# Nanobody edits at the surface of a FluMu N-terminal domain

The surface that the binder covers is a patchwork of strands, loops and a little helix, carrying both charged and nonpolar side chains. It belongs to the Mu-like prophage FluMu N-terminal domain-containing protein from Stappiaceae, and the sequence used may represent a single domain. All structures and effects on binding described here are computed, and none has been tested by experiment.

Target sequence: MTTASKTKATATKSAPAQSEADQPKMALRITAKPSGGFRRCGVHHPAEQVDHPEGRFSAAQIRTLKSEANLVVHEL

Starting nanobody (VHH): DVQLQESGGGLVQAGGSLRLSCAASGSVNDLQEIGWWRQAPGKEREFVARIYFGIHRTLADSVKGRFTISIDSAENTLALQMNRLKPEDTAVYYCFARYIRQYWGQGTQVTVSS

Predicted structure:
Amino acid sequence: MTTASKTKATATKSAPAQSEADQPKMALRITAKPSGGFRRCGVHHPAEQVDHPEGRFSAAQIRTLKSEANLVVHEL
Amino acid sequence: DVQLQESGGGLVQAGGSLRLSCAASGSVNDLQEIGWWRQAPGKEREFVARIYFGIHRTLADSVKGRFTISIDSAENTLALQMNRLKPEDTAVYYCFARYIRQYWGQGTQVTVSS
Repeated sequence: MTTASKTKATATKSAPAQSEADQPKMALRITAKPSGGFRRCGVHHPAEQVDHPEGRFSAAQIRTLKSEANLVVHEL
Repeated sequence: DVQLQESGGGLVQAGGSLRLSCAASGSVNDLQEIGWWRQAPGKEREFVARIYFGIHRTLADSVKGRFTISIDSAENTLALQMNRLKPEDTAVYYCFARYIRQYWGQGTQVTVSS
């Protein structure tokens, strides 16, 4: 073996790299505690970390999400 | 997991219009992003248009003013309206979504004849 060709593409099976220069600013990071996720403020939140952009949730919704015991919420 | 199925492709003369649709198995309102990429023969896949969390639309410069991207929440579908089509728009168009992981449809062929 004389090359690093054994390292395979780490991209998804058919997805090329995207241009990320025009992504919106992310404001809120949410992870549901239950393994099946938790629905709150109109969104099903998975048990994995998801970043949400500014404007996704109102100020009132953000307060609700941060006080929800079934979610881990971080402002970004 | 999210399943994506494109439709609406076909053959159209230059200057014509086509509307692509992408049906999603999960609620489009739960998605982080949803959009379209395309790949012409012998070229790398290129970005066409996307919507982040249903609120922020971005289109590639090459299609601005000609293409429109939208979500129909009632039908749970993504649409790409393509107007004033050019031969260089000929490509396989892929629906793309992100919900934790990335998901792609199988693609729909768009052919624009001169």

Residues are numbered sequentially along each chain, without an antibody numbering scheme. In each round a script edits the binder's complementarity-determining regions (CDRs), and the variant is compared with the incumbent, the best design so far.

## 1. Binder positions 30, 50 and 100

The first round makes p.Asp30Gln in CDR1, p.Arg50Ser in CDR2 and p.Ile100Val in CDR3. The starting design cannot be placed reliably on the target, so its residues have no known partners. The variant is predicted to bind worse. Its placement is also uncertain, leaving no contacts to explain the decline.

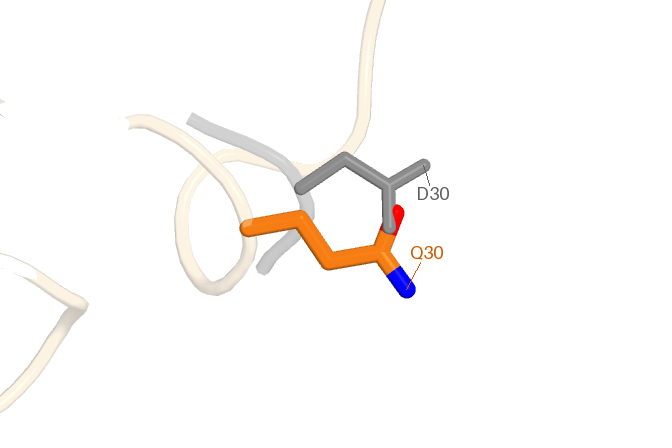
Close-up of p.Asp30Gln, with the old side chain gray and the new one orange; target residues, blue in these views, are too distant to appear. Only one of the repeated predictions is pictured each time, with dashes for its possible hydrogen bonds; the text goes by what most predictions agree on, which may be fewer bonds.

## 2. Binder positions 30 and 102

Here p.Asp30Ser removes an acid from CDR1 and p.Gln102Asp adds one to CDR3, both at sites without established contacts. The pair scores below the incumbent. Relocating the negative charge yields no dependable binding mode.

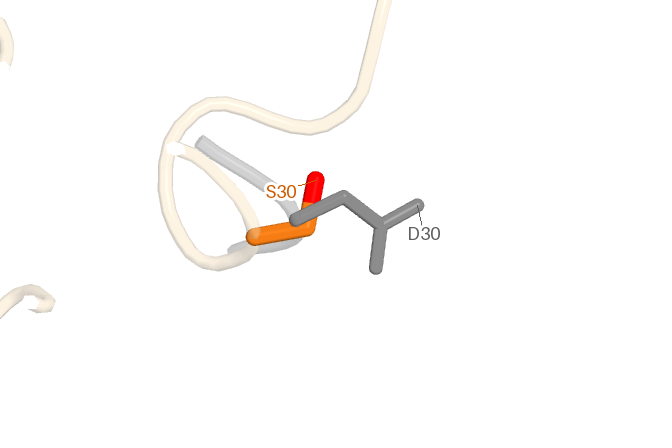
Close-up of p.Asp30Ser, with no target residue near enough to draw.

## 3. Binder positions 33, 53 and 96

The edits p.Glu33Ile, p.Phe53Ser and p.Phe96Trp alter one residue in each CDR, none with a known partner. Predicted binding is worse. An acid is lost, one ring removed and another enlarged, but the pose remains too doubtful to interpret.

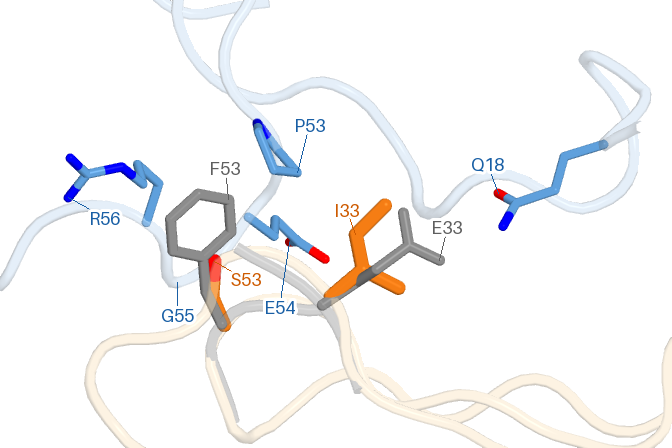
The edits p.Phe53Ser and p.Glu33Ile, overlaid in the variant's pose, with target Gln18 and Pro53 to Arg56.

## 4. Binder positions 50, 55 and 98

Two arginines are removed by p.Arg50Ile and p.Arg98Asn, while p.Ile55Leu reshapes a CDR2 side chain; the old residues' contacts are unknown. This variant scores below the starting design. With less positive charge, the binder still finds no convincing position.

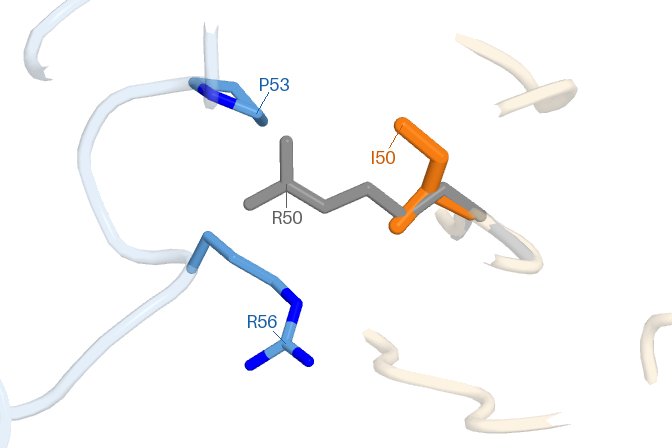
The edit p.Arg50Ile, overlaid in the variant's pose, with target Pro53 and Arg56.

## 5. Binder positions 53, 96 and 99

This round exchanges three aromatic residues with no assigned partners, through p.Phe53Glu, p.Phe96Tyr and p.Tyr99Leu. The result is predicted to bind worse, and no trustworthy interface emerges to show why.

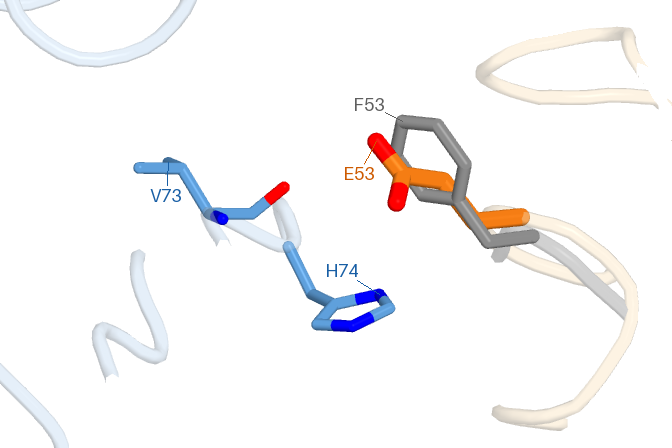
The edit p.Phe53Glu, overlaid in the variant's pose, with target Val73 and His74.

## 6. Binder positions 30 and 50

With p.Asp30Tyr and p.Arg50Asn, two charged residues of unknown role become neutral. The incumbent scores above the variant. Neither is docked with confidence, so the cause stays open.

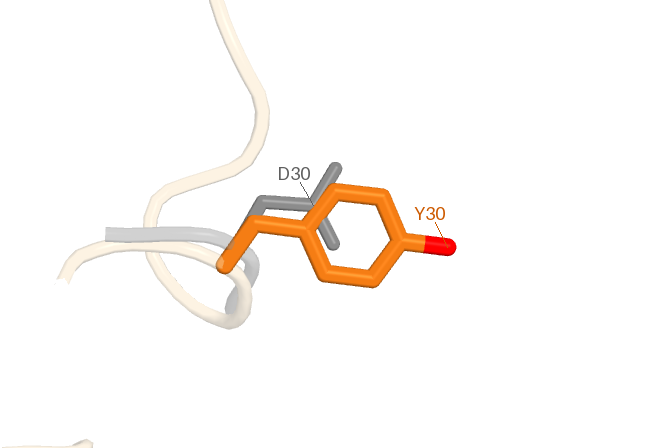
Close-up of p.Asp30Tyr, with no target residue within drawing range.

## 7. Binder positions 52, 53 and 96

The edits p.Tyr52Thr, p.Phe53Leu and p.Phe96Val replace rings, again without known contacts, by smaller branched groups. Binding is predicted to be worse. The trimmed loops do not settle on the target either.

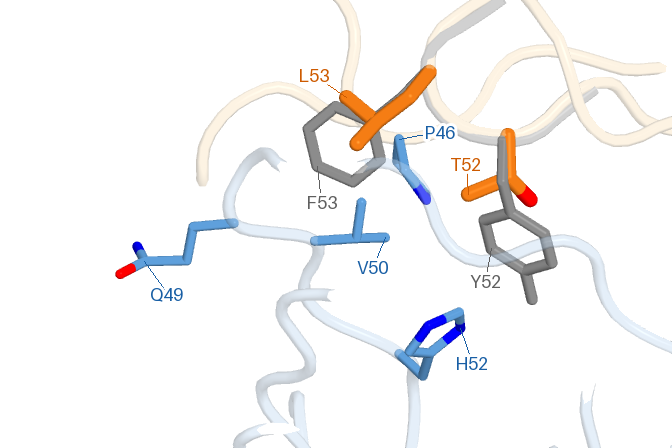
The edits p.Phe53Leu and p.Tyr52Thr, overlaid in the variant's pose, with target Pro46, Gln49, Val50 and His52.

## 8. Binder positions 50, 53 and 101

Aliphatic side chains enter through p.Arg50Ala, p.Phe53Leu and p.Arg101Ile, at sites whose partners are undetermined. The variant scores below the incumbent. Its orientation is unresolved, and the starting design remains in place.

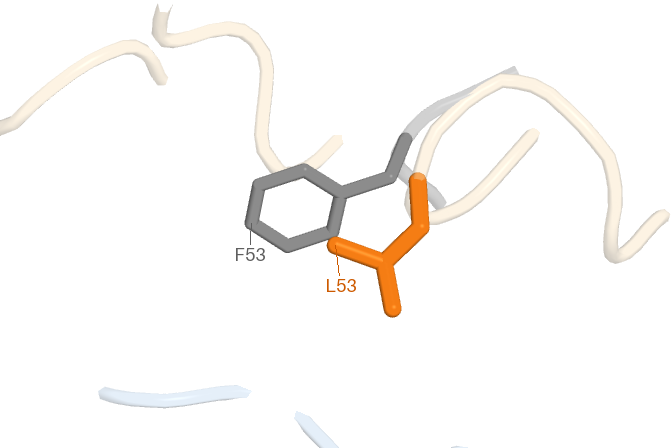
Close-up of p.Phe53Leu, with no target residue close enough to show.

## 9. Binder positions 54, 96 and 100

The round combines p.Gly54Met in CDR2 with p.Phe96Ser and p.Ile100Leu in CDR3, none of the old residues having defined contacts. This design is predicted to bind far better and becomes the incumbent, carrying all three edits forward.

A credible pose now appears. Binder Leu100 rests against target Pro46 and Glu48, Met54 grazes target Arg56, and Ser96 makes no lasting contact. Leucine may suit the nonpolar proline ring and the glutamate's carbon stem, while the other edits could influence loop shape. Their contributions cannot be separated.

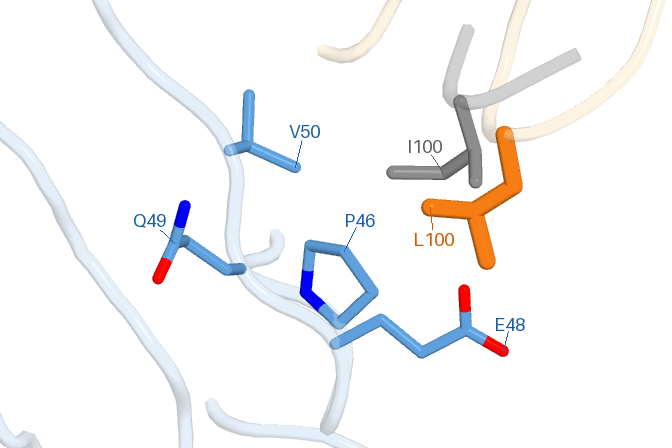
The edit p.Ile100Leu with target Pro46, Glu48, Gln49 and Val50.

## 10. Binder positions 55 and 100

The edits are p.Ile55Val and p.Leu100Ile. In the incumbent, Ile55 lies against target Pro53, Gly55 and Arg56, and Leu100 against target Pro46 and Glu48. The variant scores below it.

The pose moves, with binder Val55 no longer reaching target Gly55 and Ile100 losing target Glu48. A shorter chain at one site and earlier branching at the other plausibly loosen the fit.

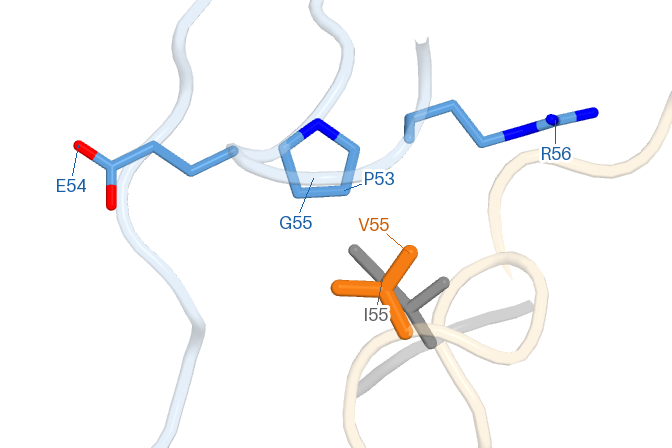
The edit p.Ile55Val with target Pro53, Glu54, Gly55 and Arg56.

## 11. Binder positions 58, 96 and 100

Here p.Thr58Ala alters a residue touching target Asp22, p.Ser96Phe one with no stable partner, and p.Leu100Gly the residue covering target Pro46 and Glu48. Predicted binding is far worse.

The binder loses its defined pose. Glycine has no side chain to replace the leucine's packing, and the restored phenylalanine may disturb CDR3, but neither is tested alone.

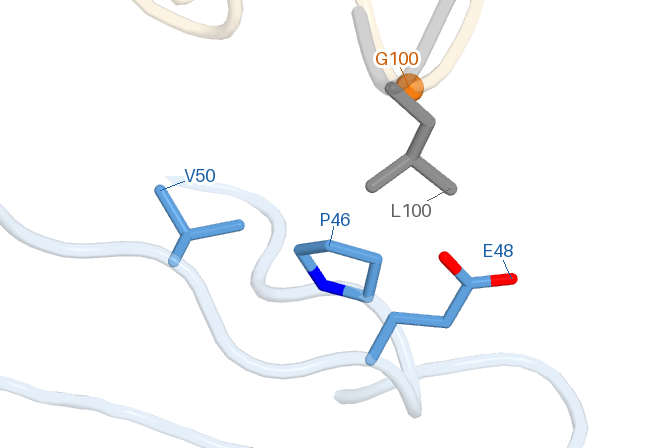
The edit p.Leu100Gly, overlaid in the incumbent's pose, with target Pro46, Glu48 and Val50.

## 12. Binder positions 58 and 102

This round pairs p.Thr58Ala, at the contact with target Asp22, with p.Gln102Glu, where the glutamine has no consistent partner. The incumbent scores above the pair.

In a shifted pose, binder Ala58 makes no persistent contact and Glu102 only brushes target Ala11 and Thr12, probably a poor exchange. Because a pose survives, p.Thr58Ala alone is unlikely to explain the collapse in round 11.

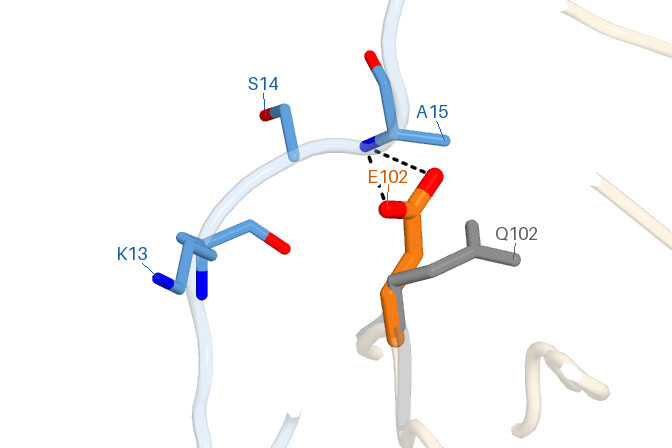
The edit p.Gln102Glu, overlaid in the variant's pose, with target Lys13, Ser14 and Ala15.

## 13. Binder positions 52, 58 and 100

The edits are p.Tyr52His, p.Thr58Ser and p.Leu100Val. Binder Tyr52 hydrogen-bonds to target Gln23 and leans on Pro24, while Thr58 meets target Asp22 and Leu100 meets target Pro46 and Glu48. The variant is predicted to bind worse.

Binder His52 and Ser58 only skim target Gln23 and Asp22, respectively, although Val100 keeps the leucine's partners. The pose also shifts, parting binder Ile55 from target Gly55. The smaller side chains may leave the interface less well filled.

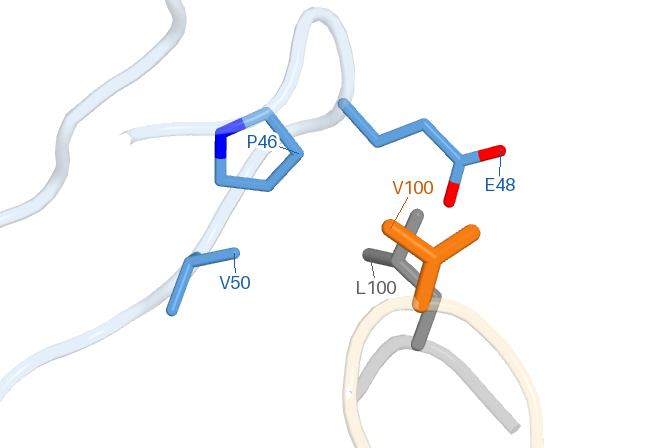
The edit p.Leu100Val with target Pro46, Glu48 and Val50.

## 14. Binder positions 52, 58 and 99

This round introduces p.Tyr52Asp, p.Thr58Phe and p.Tyr99Phe. Beforehand, binder Tyr52 engages target Gln23 and Pro24, Thr58 touches target Asp22, and Tyr99 hydrogen-bonds to target His44 while lying against Pro46. The variant scores far above the incumbent and replaces it.

The binder repositions. Its Asp52 has no regular partner, Phe58 settles against target Ala17 and Gln18, and Phe99 against target His44 and Pro46. The new ring at 58 or the altered pose may outweigh the lost hydrogen bonds, though the contacts do not fully explain so large a gain.

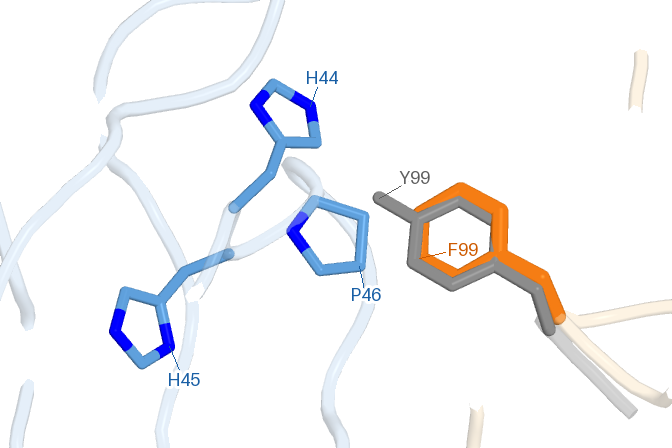
The edit p.Tyr99Phe with target His44, His45 and Pro46.

## 15. Binder positions 52 and 99

The edit p.Asp52Asn neutralizes a residue without stable contacts, and p.Phe99Tyr adds a hydroxyl to the ring beside target His44 and Pro46. The design is predicted to bind better, and both edits are kept.

After another shift, binder Tyr99 hydrogen-bonds to target His44, including its backbone, and still covers Pro46. These bonds are a plausible source of the gain. Binder Asn52 remains unengaged, but removing a charge could also help.

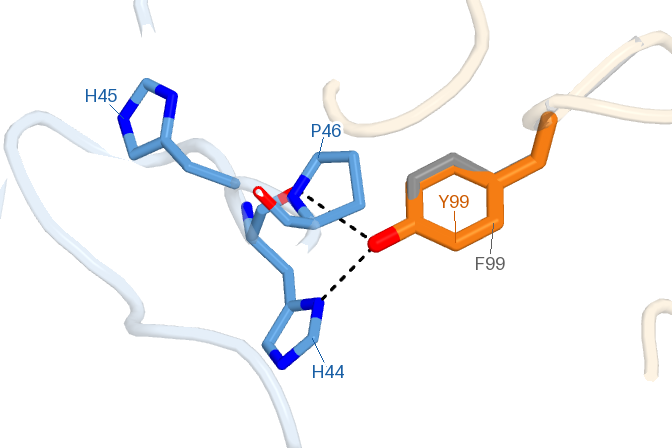
The edit p.Phe99Tyr, overlaid in the variant's pose, with target His44, His45 and Pro46.

## 16. Binder positions 30, 50 and 55

The edits are p.Asp30Tyr, p.Arg50Ser and p.Ile55Thr. Binder Asp30 forms a salt bridge with target Arg39 and sits against His44, hydrogen-bonding to its backbone. Binder Arg50 contacts target Glu20, and Ile55 target Pro53, Gly55 and Arg56. The variant scores far below the incumbent.

No reliable pose remains. Tyrosine cannot form the salt bridge, serine lacks arginine's reach, and threonine offers less nonpolar surface, so any or all may contribute.

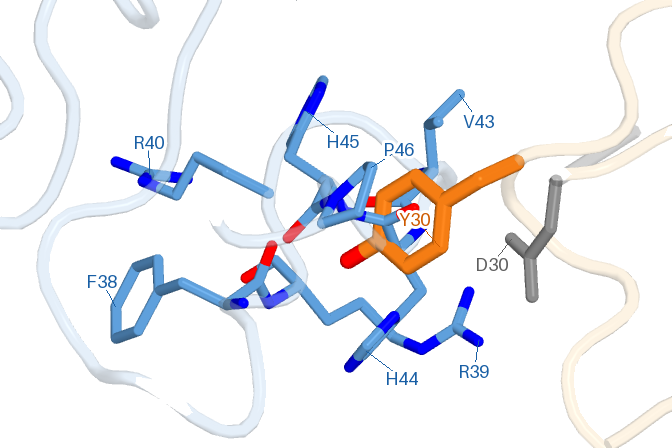
The edit p.Asp30Tyr, overlaid in the incumbent's pose, with target residues including Arg39, Val43, His44 and Pro46.

## 17. Binder positions 99 and 100

In CDR3, p.Tyr99Phe changes the residue that bonds to target His44 and covers Pro46, and p.Leu100Ile its neighbor on target Pro46 and Glu48. Worse binding is predicted, and the incumbent stays.

The pose shifts and both residues keep their partners, but binder Phe99 cannot make the tyrosine's hydrogen bonds. This agrees with round 15, although the isoleucine may share the cost, and round 14 shows that a gain is possible without the hydroxyl.

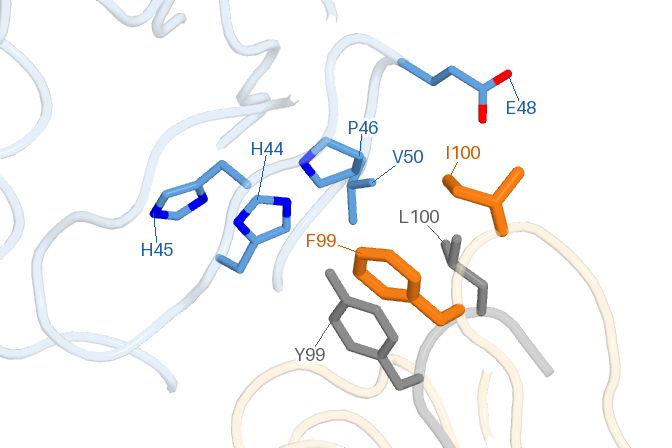
The edits p.Leu100Ile and p.Tyr99Phe with target His44, His45, Pro46, Glu48 and Val50.

## The resulting design and the target's preferences

The best design comes from round 15 and is predicted to bind far better than the start, with a confidently modeled interface. It carries p.Tyr52Asn, p.Gly54Met, p.Thr58Phe, p.Phe96Ser and p.Ile100Leu.

Final sequence: DVQLQESGGGLVQAGGSLRLSCAASGSVNDLQEIGWWRQAPGKEREFVARINFMIHRFLADSVKGRFTISIDSAENTLALQMNRLKPEDTAVYYCSARYLRQYWGQGTQVTVSS

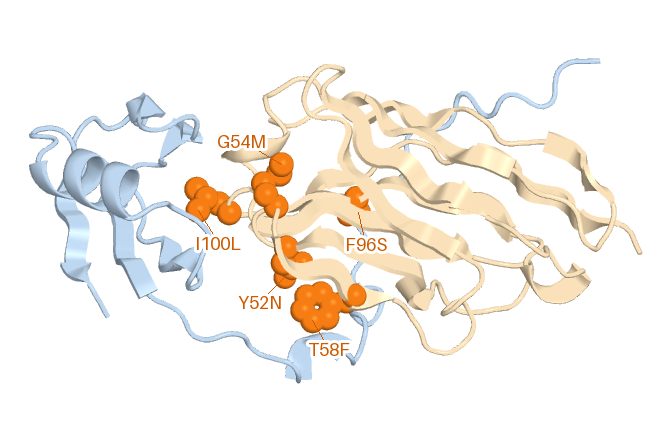
The final complex, with the target pale blue, the binder pale orange and side chains differing from the start as orange spheres.

In CDR1, the predictions favor an acid at 30 to meet target Arg39 and His44. Nearby, binder Gln32 touches target Val50, and Asn29 makes a backbone hydrogen bond with target Arg56.

In CDR2, they favor substantial, largely nonpolar side chains. Binder Phe53 spans target Val50 to Pro53 and makes a backbone hydrogen bond with Arg56, while Met54 and Ile55 together cover target Pro53, Gly55 and Arg56. Binder His56 lies against target Pro24 and Pro53, and Arg50 reaches target Glu20. Binder Asn52, Phe58 and Ser96 accompany gains without clear contacts in the final model.

In CDR3, the preference is for tyrosine at 99, combining a ring for target Pro46 with a hydroxyl for His44, and leucine at 100 for target Pro46 and Glu48.

Since edits always come in groups, these preferences are inferences. The predictions argue against removing the charges at binder positions 30 and 50, shrinking Ile55, restoring phenylalanine at 96, or replacing Leu100 with a smaller or β-branched residue.